The nanobody covers a mostly helical surface of its target, the transglycosylase SLT domain-containing protein from Acetobacteraceae. This surface combines small non-polar patches with acidic, basic and hydroxyl-bearing side chains. All structures here are models, and every statement about binding rests on a computed score for the interface, not on a measurement. Residues are numbered sequentially along each chain, not by an antibody scheme.

Target sequence: MKINTYATLMAQTYGADAVAAAQAAGINPDTLAAFGQIESHFQNVGNTSSSAQGVWQVTDGTWNQYASELGLSAADRSDPVAQAKVASAIISDYASAVSRSTGAPATGTQVYGAYMFGTKAGAAIATESNASTPLSQYVSAKTLAANNMSGWTVGQYQQTVASRMGSGASEAVTS

Starting nanobody: EVQLVESGGGVVQPGGSLRLSCVASRISVRLSWAAWYRQTPGNQRDWLATIRRSGRTNYADSVKGRFTVSRDNAKNTVYLQMNSLRPEDTALYYCRDVGKGYWGQGTLVTVSS

The two are predicted to dock like this:
Amino acid sequence: MKINTYATLMAQTYGADAVAAAQAAGINPDTLAAFGQIESHFQNVGNTSSSAQGVWQVTDGTWNQYASELGLSAADRSDPVAQAKVASAIISDYASAVSRSTGAPATGTQVYGAYMFGTKAGAAIATESNASTPLSQYVSAKTLAANNMSGWTVGQYQQTVASRMGSGASEAVTS
Amino acid sequence: EVQLVESGGGVVQPGGSLRLSCVASRISVRLSWAAWYRQTPGNQRDWLATIRRSGRTNYADSVKGRFTVSRDNAKNTVYLQMNSLRPEDTALYYCRDVGKGYWGQGTLVTVSS
């Protein structure tokens, strides 16, 4: 029924090393797989609308922030294994931020909101109990338009993201 | 060639403690995102704990509460404090630079029952 995104990740030449990166970052490998599925369908590609690059679509600024801490260079950015290491560290930090706001272990869907819109907006969306609340309460109209989400509710957003992420969407990111 | 160097392994009784250390063999190599692994004969290396340069840590469920990873950035050294050791903790323990992928040679820990 749902896409088994872990199996899809493991089918990639970089899959085993990406799983090892998730483990070392202290995150559920199913979460890293779900993010790879929704961001690029596991394709190591650029983005014509932003500086996002690679399987996990990390932007220039975010790459520079995390790569320095991890001992990686600009040359490593084209390597999907290095991309997995950076993405895993980002997801780990964002899961902690979301968990502090909600008081519970963050799910893949919740952390993806932080990944897409920033930790403040993502945490606010994660704590929203009313599925009918307009997404525009938390995310600018410009950002929503750029992502074809104008007029969406929090519930529509969460359901769509969960569907696109597949099997990892509802799992806890950290134990 | 860059090499990580583990030390502090040895023989200890169940319930005992050991502290492992990890440094880079070259002064120019800074440990940024470091991890500890262990390996028993015939098995793959198991991840145990990770520490980032900031001091943020993560642990495998099998060692939470018993093992503590720490670092001293001035000494460019990462530590693994192992308490309440059990016979099943007997293994070769490795340090790894997760970012660059460097491994150490391993240090043997034996917990004799």

In the starting model, the binder's Trp33 packed against target Ala25 and Leu70, while Trp47 covered Gln23 and Ala24. Thr50 hydrogen-bonded to the backbone of Ala24. Arg52 formed salt bridges with Glu69 and Asp93, and Arg56 bonded with Ser92, Ser96 and Asp93. In CDR3, Val98 packed on Ala24, and the backbones of Val98 and Gly99 hydrogen-bonded to Lys85. This was the first working design.

### Variant 1: T50S, R52S, N58Q

Three CDR2 replacements, T50S, R52S and N58Q, were made together, and predicted affinity was much lower. The working design was retained. Thr50 had contacted Ala24, Arg52 had paired with Glu69 and Asp93, and Asn58 had packed on Gly26; the variant's model was too uncertain to show what replaced these contacts. Losing the positive charge of Arg52 probably contributed, since serine cannot form its salt bridges, but the three effects cannot be separated.

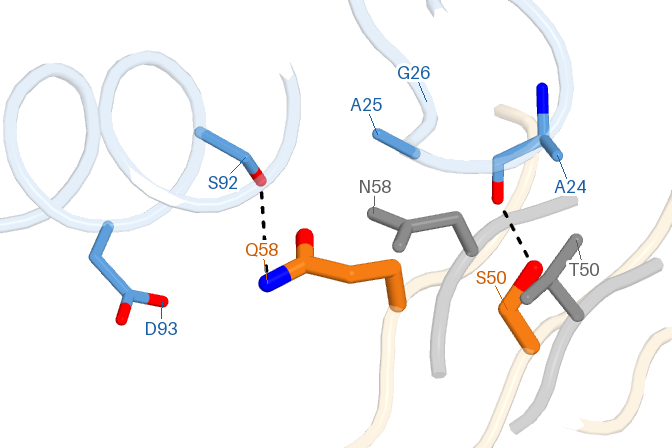
Binder replacements T50S and N58Q (old side chains gray, new ones orange) near target Ala24, Ala25, Gly26, Ser92 and Asp93 (blue). In every panel, a dashed line is a polar contact in that particular model; the text follows the consensus of the predictions, so the two can differ.

### Variant 2: T50L, R53M

T50L and R53M, also in CDR2, were predicted to bind much worse, so neither was carried forward. Thr50 had hydrogen-bonded to the backbone of target Ala24 and packed on that residue; Arg53 had only come near Glu69. No reliable new contacts could be read from the model. A likely factor is that leucine's side chain cannot hydrogen-bond, although R53M may also have mattered.

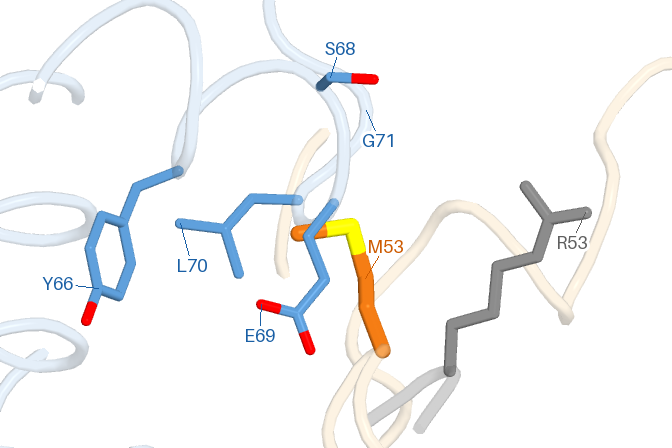
Binder replacement R53M, laid onto the earlier design's pose, near target Tyr66, Ser68, Glu69, Leu70 and Gly71.

### Variant 3: N58V, V98A

Pairing N58V in CDR2 with V98A in CDR3 lowered predicted affinity, and the working design stayed unchanged. Val58 packed on target Ala25 as well as Gly26, and the binder's Ser54 gained a hydrogen bond to Glu69. Against this, Ala98 kept its backbone bond to Lys85 but no longer packed on Ala24, and Thr50 lost its packing there too. The smaller alanine may have left that patch less well covered.

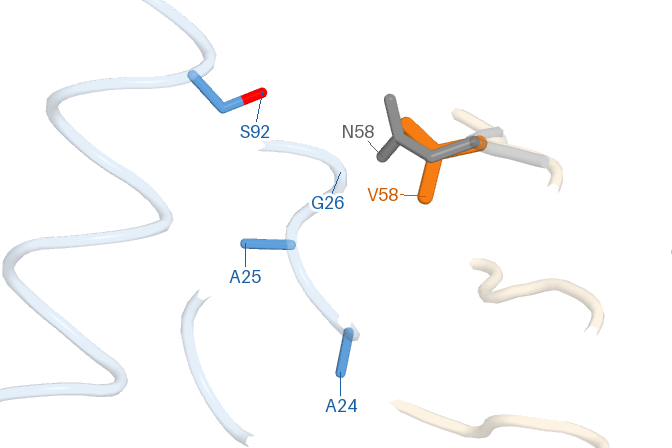
Binder replacement N58V near target Ala24, Ala25, Gly26 and Ser92.

### Variant 4: W33R, R56K

With W33R in CDR1 and R56K in CDR2, predicted affinity fell sharply; both were set aside. Trp33 had packed on target Ala25 and Leu70, and Arg56 had joined Ser92, Ser96 and Asp93 through hydrogen bonds and a salt bridge. The new placement was unreliable. Exchanging a large aromatic side chain for a charged one beside non-polar residues is a plausible cause, but this pair does not isolate it.

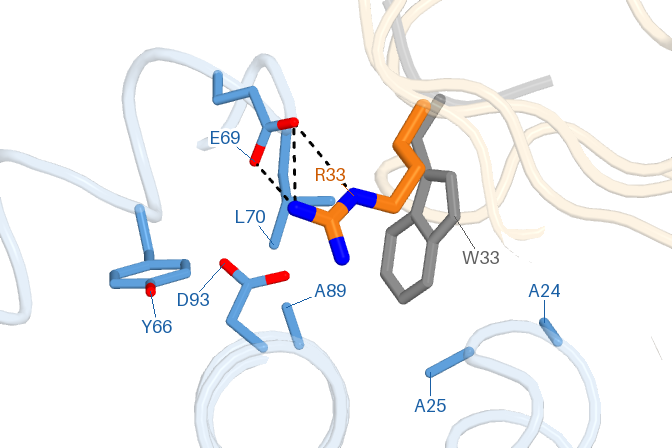
Binder replacement W33R near target Ala24, Ala25, Tyr66, Glu69, Leu70, Ala89 and Asp93.

### Variant 5: W33L, G99I

W33L was combined with G99I in CDR3, and the pair was predicted to impair binding severely. The working design remained as before. Trp33 had packed on target Ala25 and Leu70, while Gly99 had offered a backbone hydrogen bond to Lys85. Neither contact could be traced with confidence afterwards. Leucine is non-polar but smaller than tryptophan, so it may have covered less of the patch; the added bulk at position 99 is an equally open explanation.

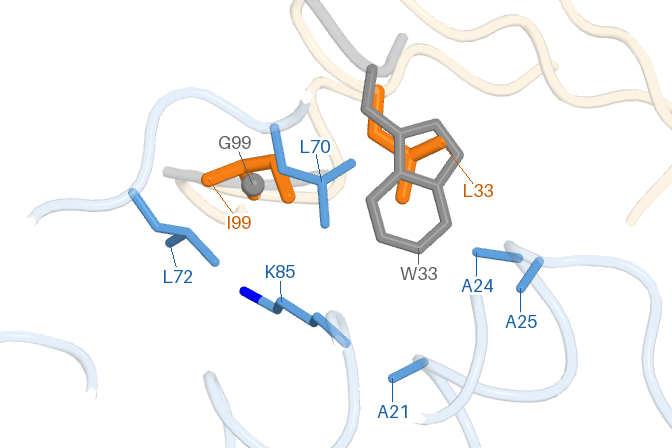
Binder replacements W33L and G99I near target Ala21, Ala24, Ala25, Leu70, Leu72 and Lys85.

### Variant 6: S54K, V98K

Lysines were introduced at two positions, S54K in CDR2 and V98K in CDR3. Predicted affinity decreased greatly, and the replacements were dropped. Ser54 had merely approached target Glu69, whereas Val98 had packed on Ala24 and bonded to Lys85 through its backbone. The model did not settle on a dependable new arrangement. A charged side chain probably suits the Ala24 patch poorly, and it would also sit near the like-charged Lys85.

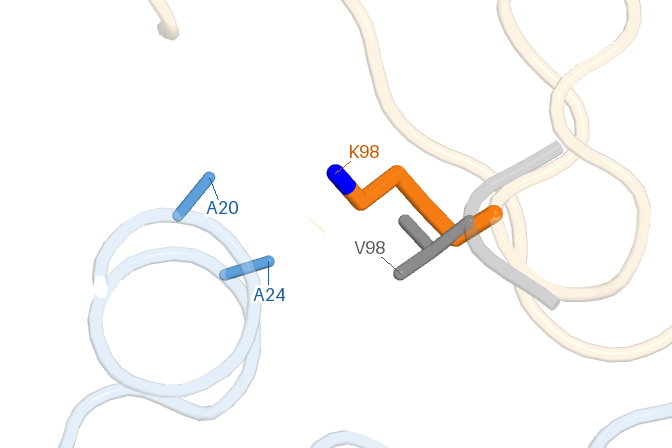
Binder replacement V98K near target Ala20 and Ala24.

### Variant 7: R56K, K100R

R56K in CDR2 and K100R in CDR3 together raised predicted affinity, and both entered the working design. Lys56 kept the salt bridge with target Asp93 and a hydrogen bond to Ser92, but lost the bonds to Ser96 and to the backbone of Ser92. Arg100, like Lys100, lay only near Leu70 and Gly71. Positive charge was preserved at both positions, yet the listed contacts do not explain the gain. The result does make R56K a less likely culprit in the earlier pairing with W33R.

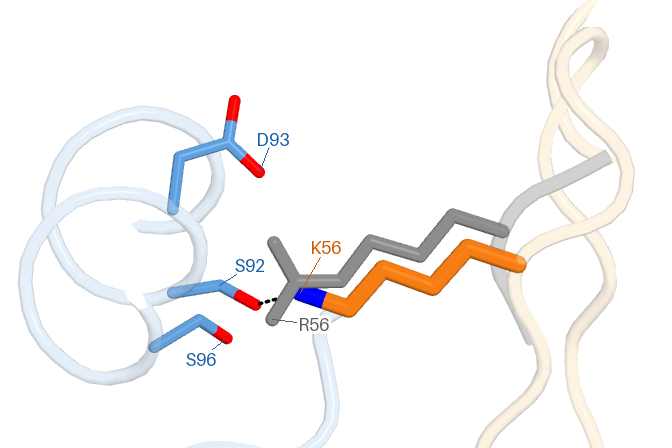
Binder replacement R56K near target Ser92, Asp93 and Ser96.

### Variant 8: T50P, R52F

T50P and R52F altered neighboring parts of CDR2 and were predicted to bind far worse, leaving the working design in place. Thr50 had supplied a hydrogen bond to the backbone of target Ala24, and Arg52 had bridged Glu69 and Asp93. No trustworthy replacement contacts emerged. Phenylalanine has no charge with which to pair with those acids, a probable contributor alongside whatever proline did at position 50.

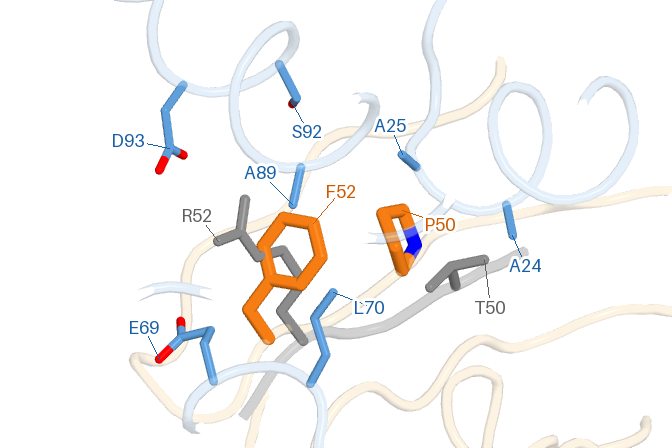
Binder replacements T50P and R52F near target Ala24, Ala25, Glu69, Leu70, Ala89, Ser92 and Asp93.

### Variant 9: S28D, G101D

Two acidic replacements, S28D in CDR1 and G101D in CDR3, increased predicted affinity and were carried forward. Residue 28 had no steady target contact before or after. Gly101 had only neared target Lys85, whereas Asp101 formed a salt bridge with it. This pairing of opposite charges probably helped, though an indirect contribution from Asp28 cannot be excluded.

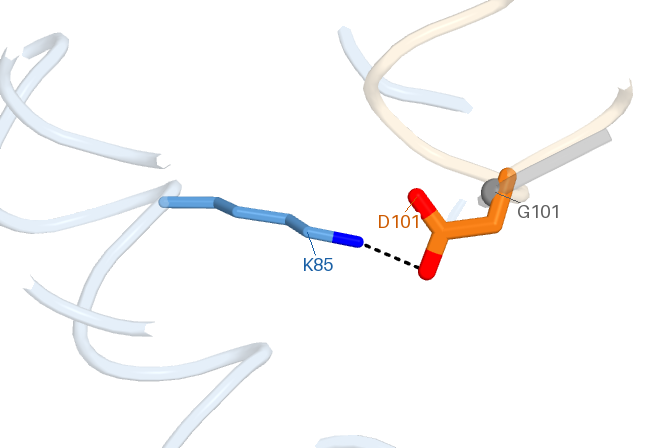
Binder replacement G101D near target Lys85.

### Variant 10: R30K, S32Y

In CDR1, R30K and S32Y gave lower predicted affinity, so the working design did not change. Residue 30 made no steady target contact in either form. Ser32 had packed on target Leu70; Tyr32 came close to Glu69 without settling firmly against it. Lys56 gained a hydrogen bond to the backbone of Ser92, evidently without compensating. The larger aromatic ring seems to have found no good packing surface in this context.

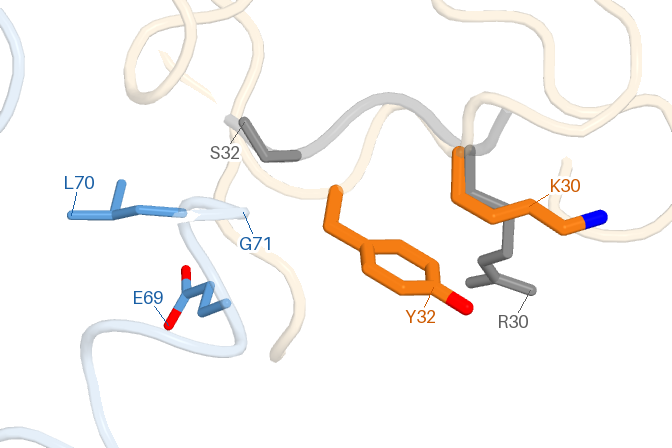
Binder replacements R30K and S32Y near target Glu69, Leu70 and Gly71.

### Variant 11: T50Q, N58R, G99E

T50Q, N58R and G99E were combined, and predicted affinity was far lower. None was adopted. They replaced a residue bonded to the backbone of target Ala24, one packed on Gly26, and a glycine whose backbone bonded to Lys85. The resulting pose was too uncertain to interpret. All three new side chains are larger, so crowding is possible, but the contacts do not identify which one did the harm.

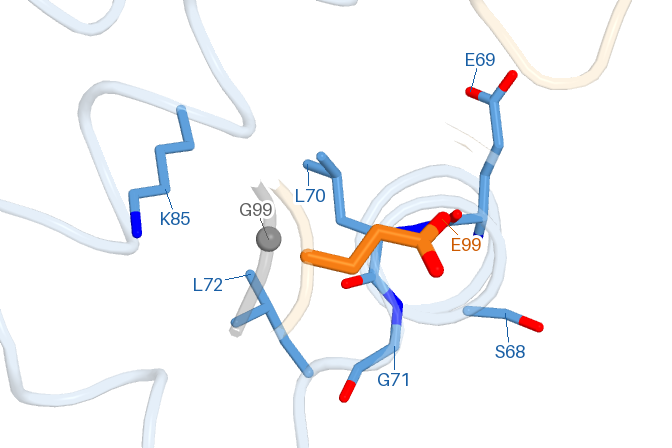
Binder replacement G99E, laid onto the earlier design's pose, near target Ser68, Glu69, Leu70, Gly71, Leu72 and Lys85.

### Variant 12: R52E, V98Y

R52E and V98Y were predicted to impair binding strongly, and the working design was kept. Arg52 had packed on target Glu69 and formed salt bridges with Glu69 and Asp93; Val98 had packed on Ala24 and bonded to Lys85 through its backbone. Their replacements had no dependable placement. Glutamate would bring negative charge towards two acids, a likely source of repulsion, while the effect of the larger Tyr98 remains unresolved.

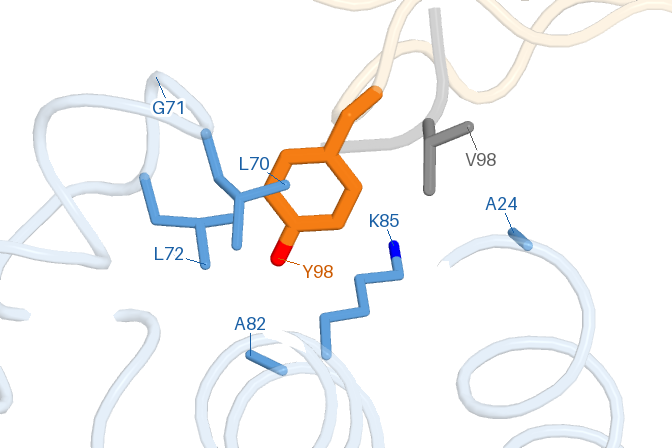
Binder replacement V98Y, laid onto the earlier design's pose, near target Ala24, Leu70, Gly71, Leu72, Ala82 and Lys85.

### Variant 13: V29I, R30K

The conservative CDR1 replacements V29I and R30K left predicted affinity essentially unchanged, and they were not carried forward. Neither position steadily touched the target before or after. Elsewhere, the binder's Arg53 gained a hydrogen bond to the backbone of target Ser68, while Asp101 lost its salt bridge with Lys85. These changes may have offset one another.

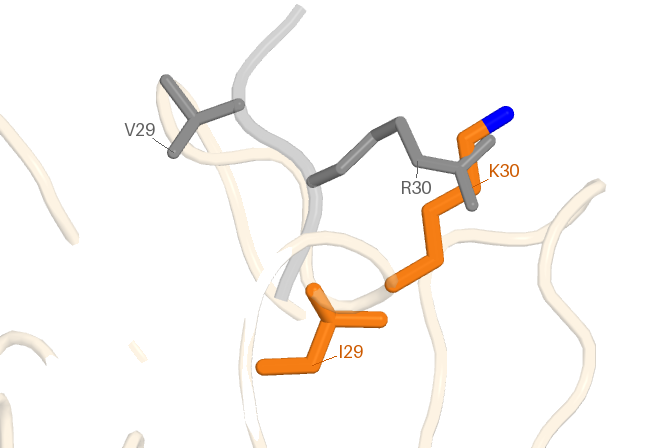
Binder replacements V29I and R30K, with the old binder laid onto the new pose and no target residue close enough to be drawn.

### Variant 14: V29I, R30K, S32Y

V29I, R30K and S32Y were introduced together. Predicted affinity was higher, and all three joined the working design. Ser32 had packed on target Leu70; Tyr32 packed on Glu69 and Gly71 instead. Trp33 gained a backbone-to-backbone hydrogen bond with Glu69, and Arg53 bonded to both the side chain and backbone of Ser68. Tyrosine's larger aromatic surface probably helped here. The preceding variant, lacking S32Y, showed no gain, and R30K with S32Y but without V29I had done worse, so the benefit appears to depend on the combination.

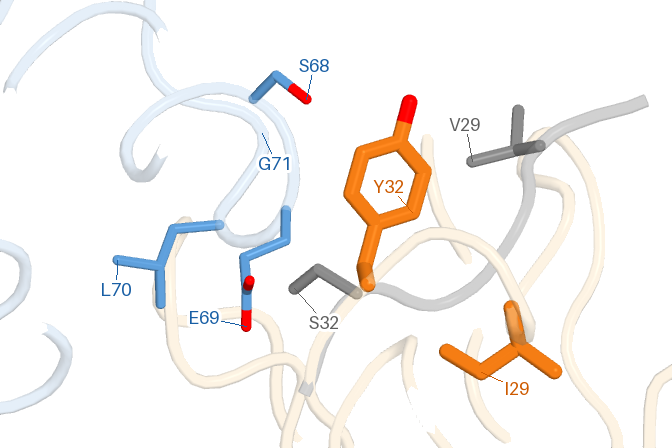
Binder replacements V29I and S32Y near target Ser68, Glu69, Leu70 and Gly71.

### Variant 15: R100T, D101I

R100T and D101I in CDR3 sharply reduced predicted affinity, and the working design was left intact. Arg100 had packed on target Gly71, and Asp101 had formed a salt bridge with Lys85. The variant gave no reliable view of either new residue. Isoleucine cannot restore the lost charge pairing, which may have contributed. An earlier variant lost that bridge without a net change, however, so it may not be the whole explanation.

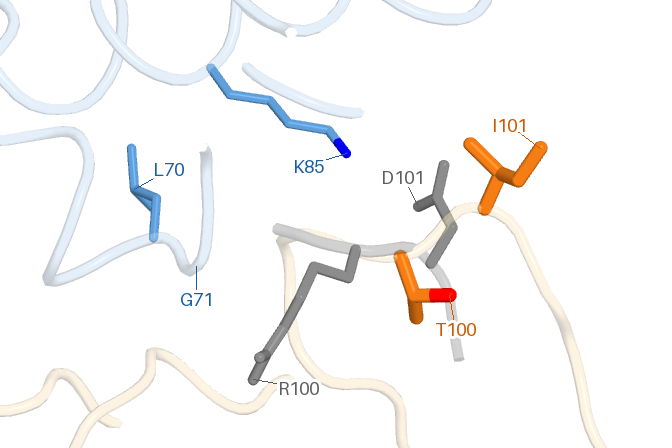
Binder replacements R100T and D101I near target Leu70, Gly71 and Lys85.

### Variant 16: W33F, R52K

W33F and R52K were both chemically close replacements, yet predicted affinity dropped markedly and neither was retained. Trp33 had packed on target Ala25, Glu69, Leu70 and Ala89 and hydrogen-bonded to Glu69 through both backbone and side chain. Arg52 had paired with Glu69 and Asp93. The new contacts were unclear. Phenylalanine is aromatic but cannot make the side-chain hydrogen bond, a likely loss; R52K preserved the charge, but its own effect is unknown.

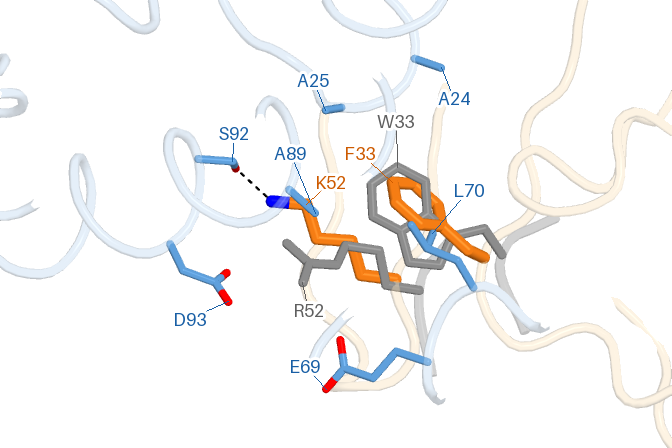
Binder replacements W33F and R52K near target Ala24, Ala25, Glu69, Leu70, Ala89, Ser92 and Asp93.

### The best design and what the target favors

The best design was the one reached with V29I, R30K and S32Y, which also carried S28D, R56K, K100R and G101D. Its predicted affinity was much higher than that of the starting nanobody.

Final nanobody: EVQLVESGGGVVQPGGSLRLSCVASRIDIKLYWAAWYRQTPGNQRDWLATIRRSGKTNYADSVKGRFTVSRDNAKNTVYLQMNSLRPEDTALYYCRDVGRDYWGQGTLVTVSS

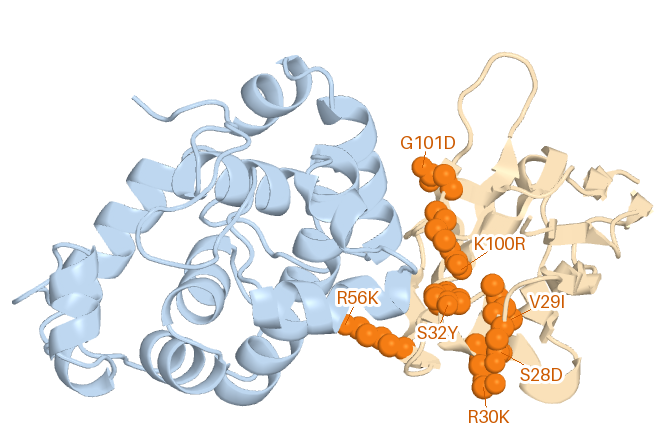
The whole final complex, with the target pale blue, the binder pale orange and the side chains that differ from the start shown as orange spheres.

The predictions favor a binder that keeps tryptophan at position 33, against target Ala25, Glu69, Leu70 and Ala89. Arginine, leucine and phenylalanine there all accompanied large losses, though always with a second replacement. They also favor arginine at 52, facing Glu69 and Asp93: serine, phenylalanine, glutamate and even lysine appeared only in much weaker variants. Thr50, which bonds to the backbone of Ala24, is best kept on present evidence, although none of its replacements was tested alone.

At position 56, lysine is compatible with strong predicted binding and retains the charge pairing with Asp93. In CDR3, a modest non-polar residue such as Val98 suits Ala24, while Gly99 is the safer choice beside Lys85. An acid at 101 can pair with Lys85, and arginine at 100 can pack on Gly71. Tyr32 is favored alongside Ile29 and Lys30, not as a stand-alone rule. The main things to avoid are removing or reversing the charge at 52, giving up the tryptophan at 33, and placing lysine at 98. Because most replacements were made in groups, these remain computed preferences, not proven effects of single residues.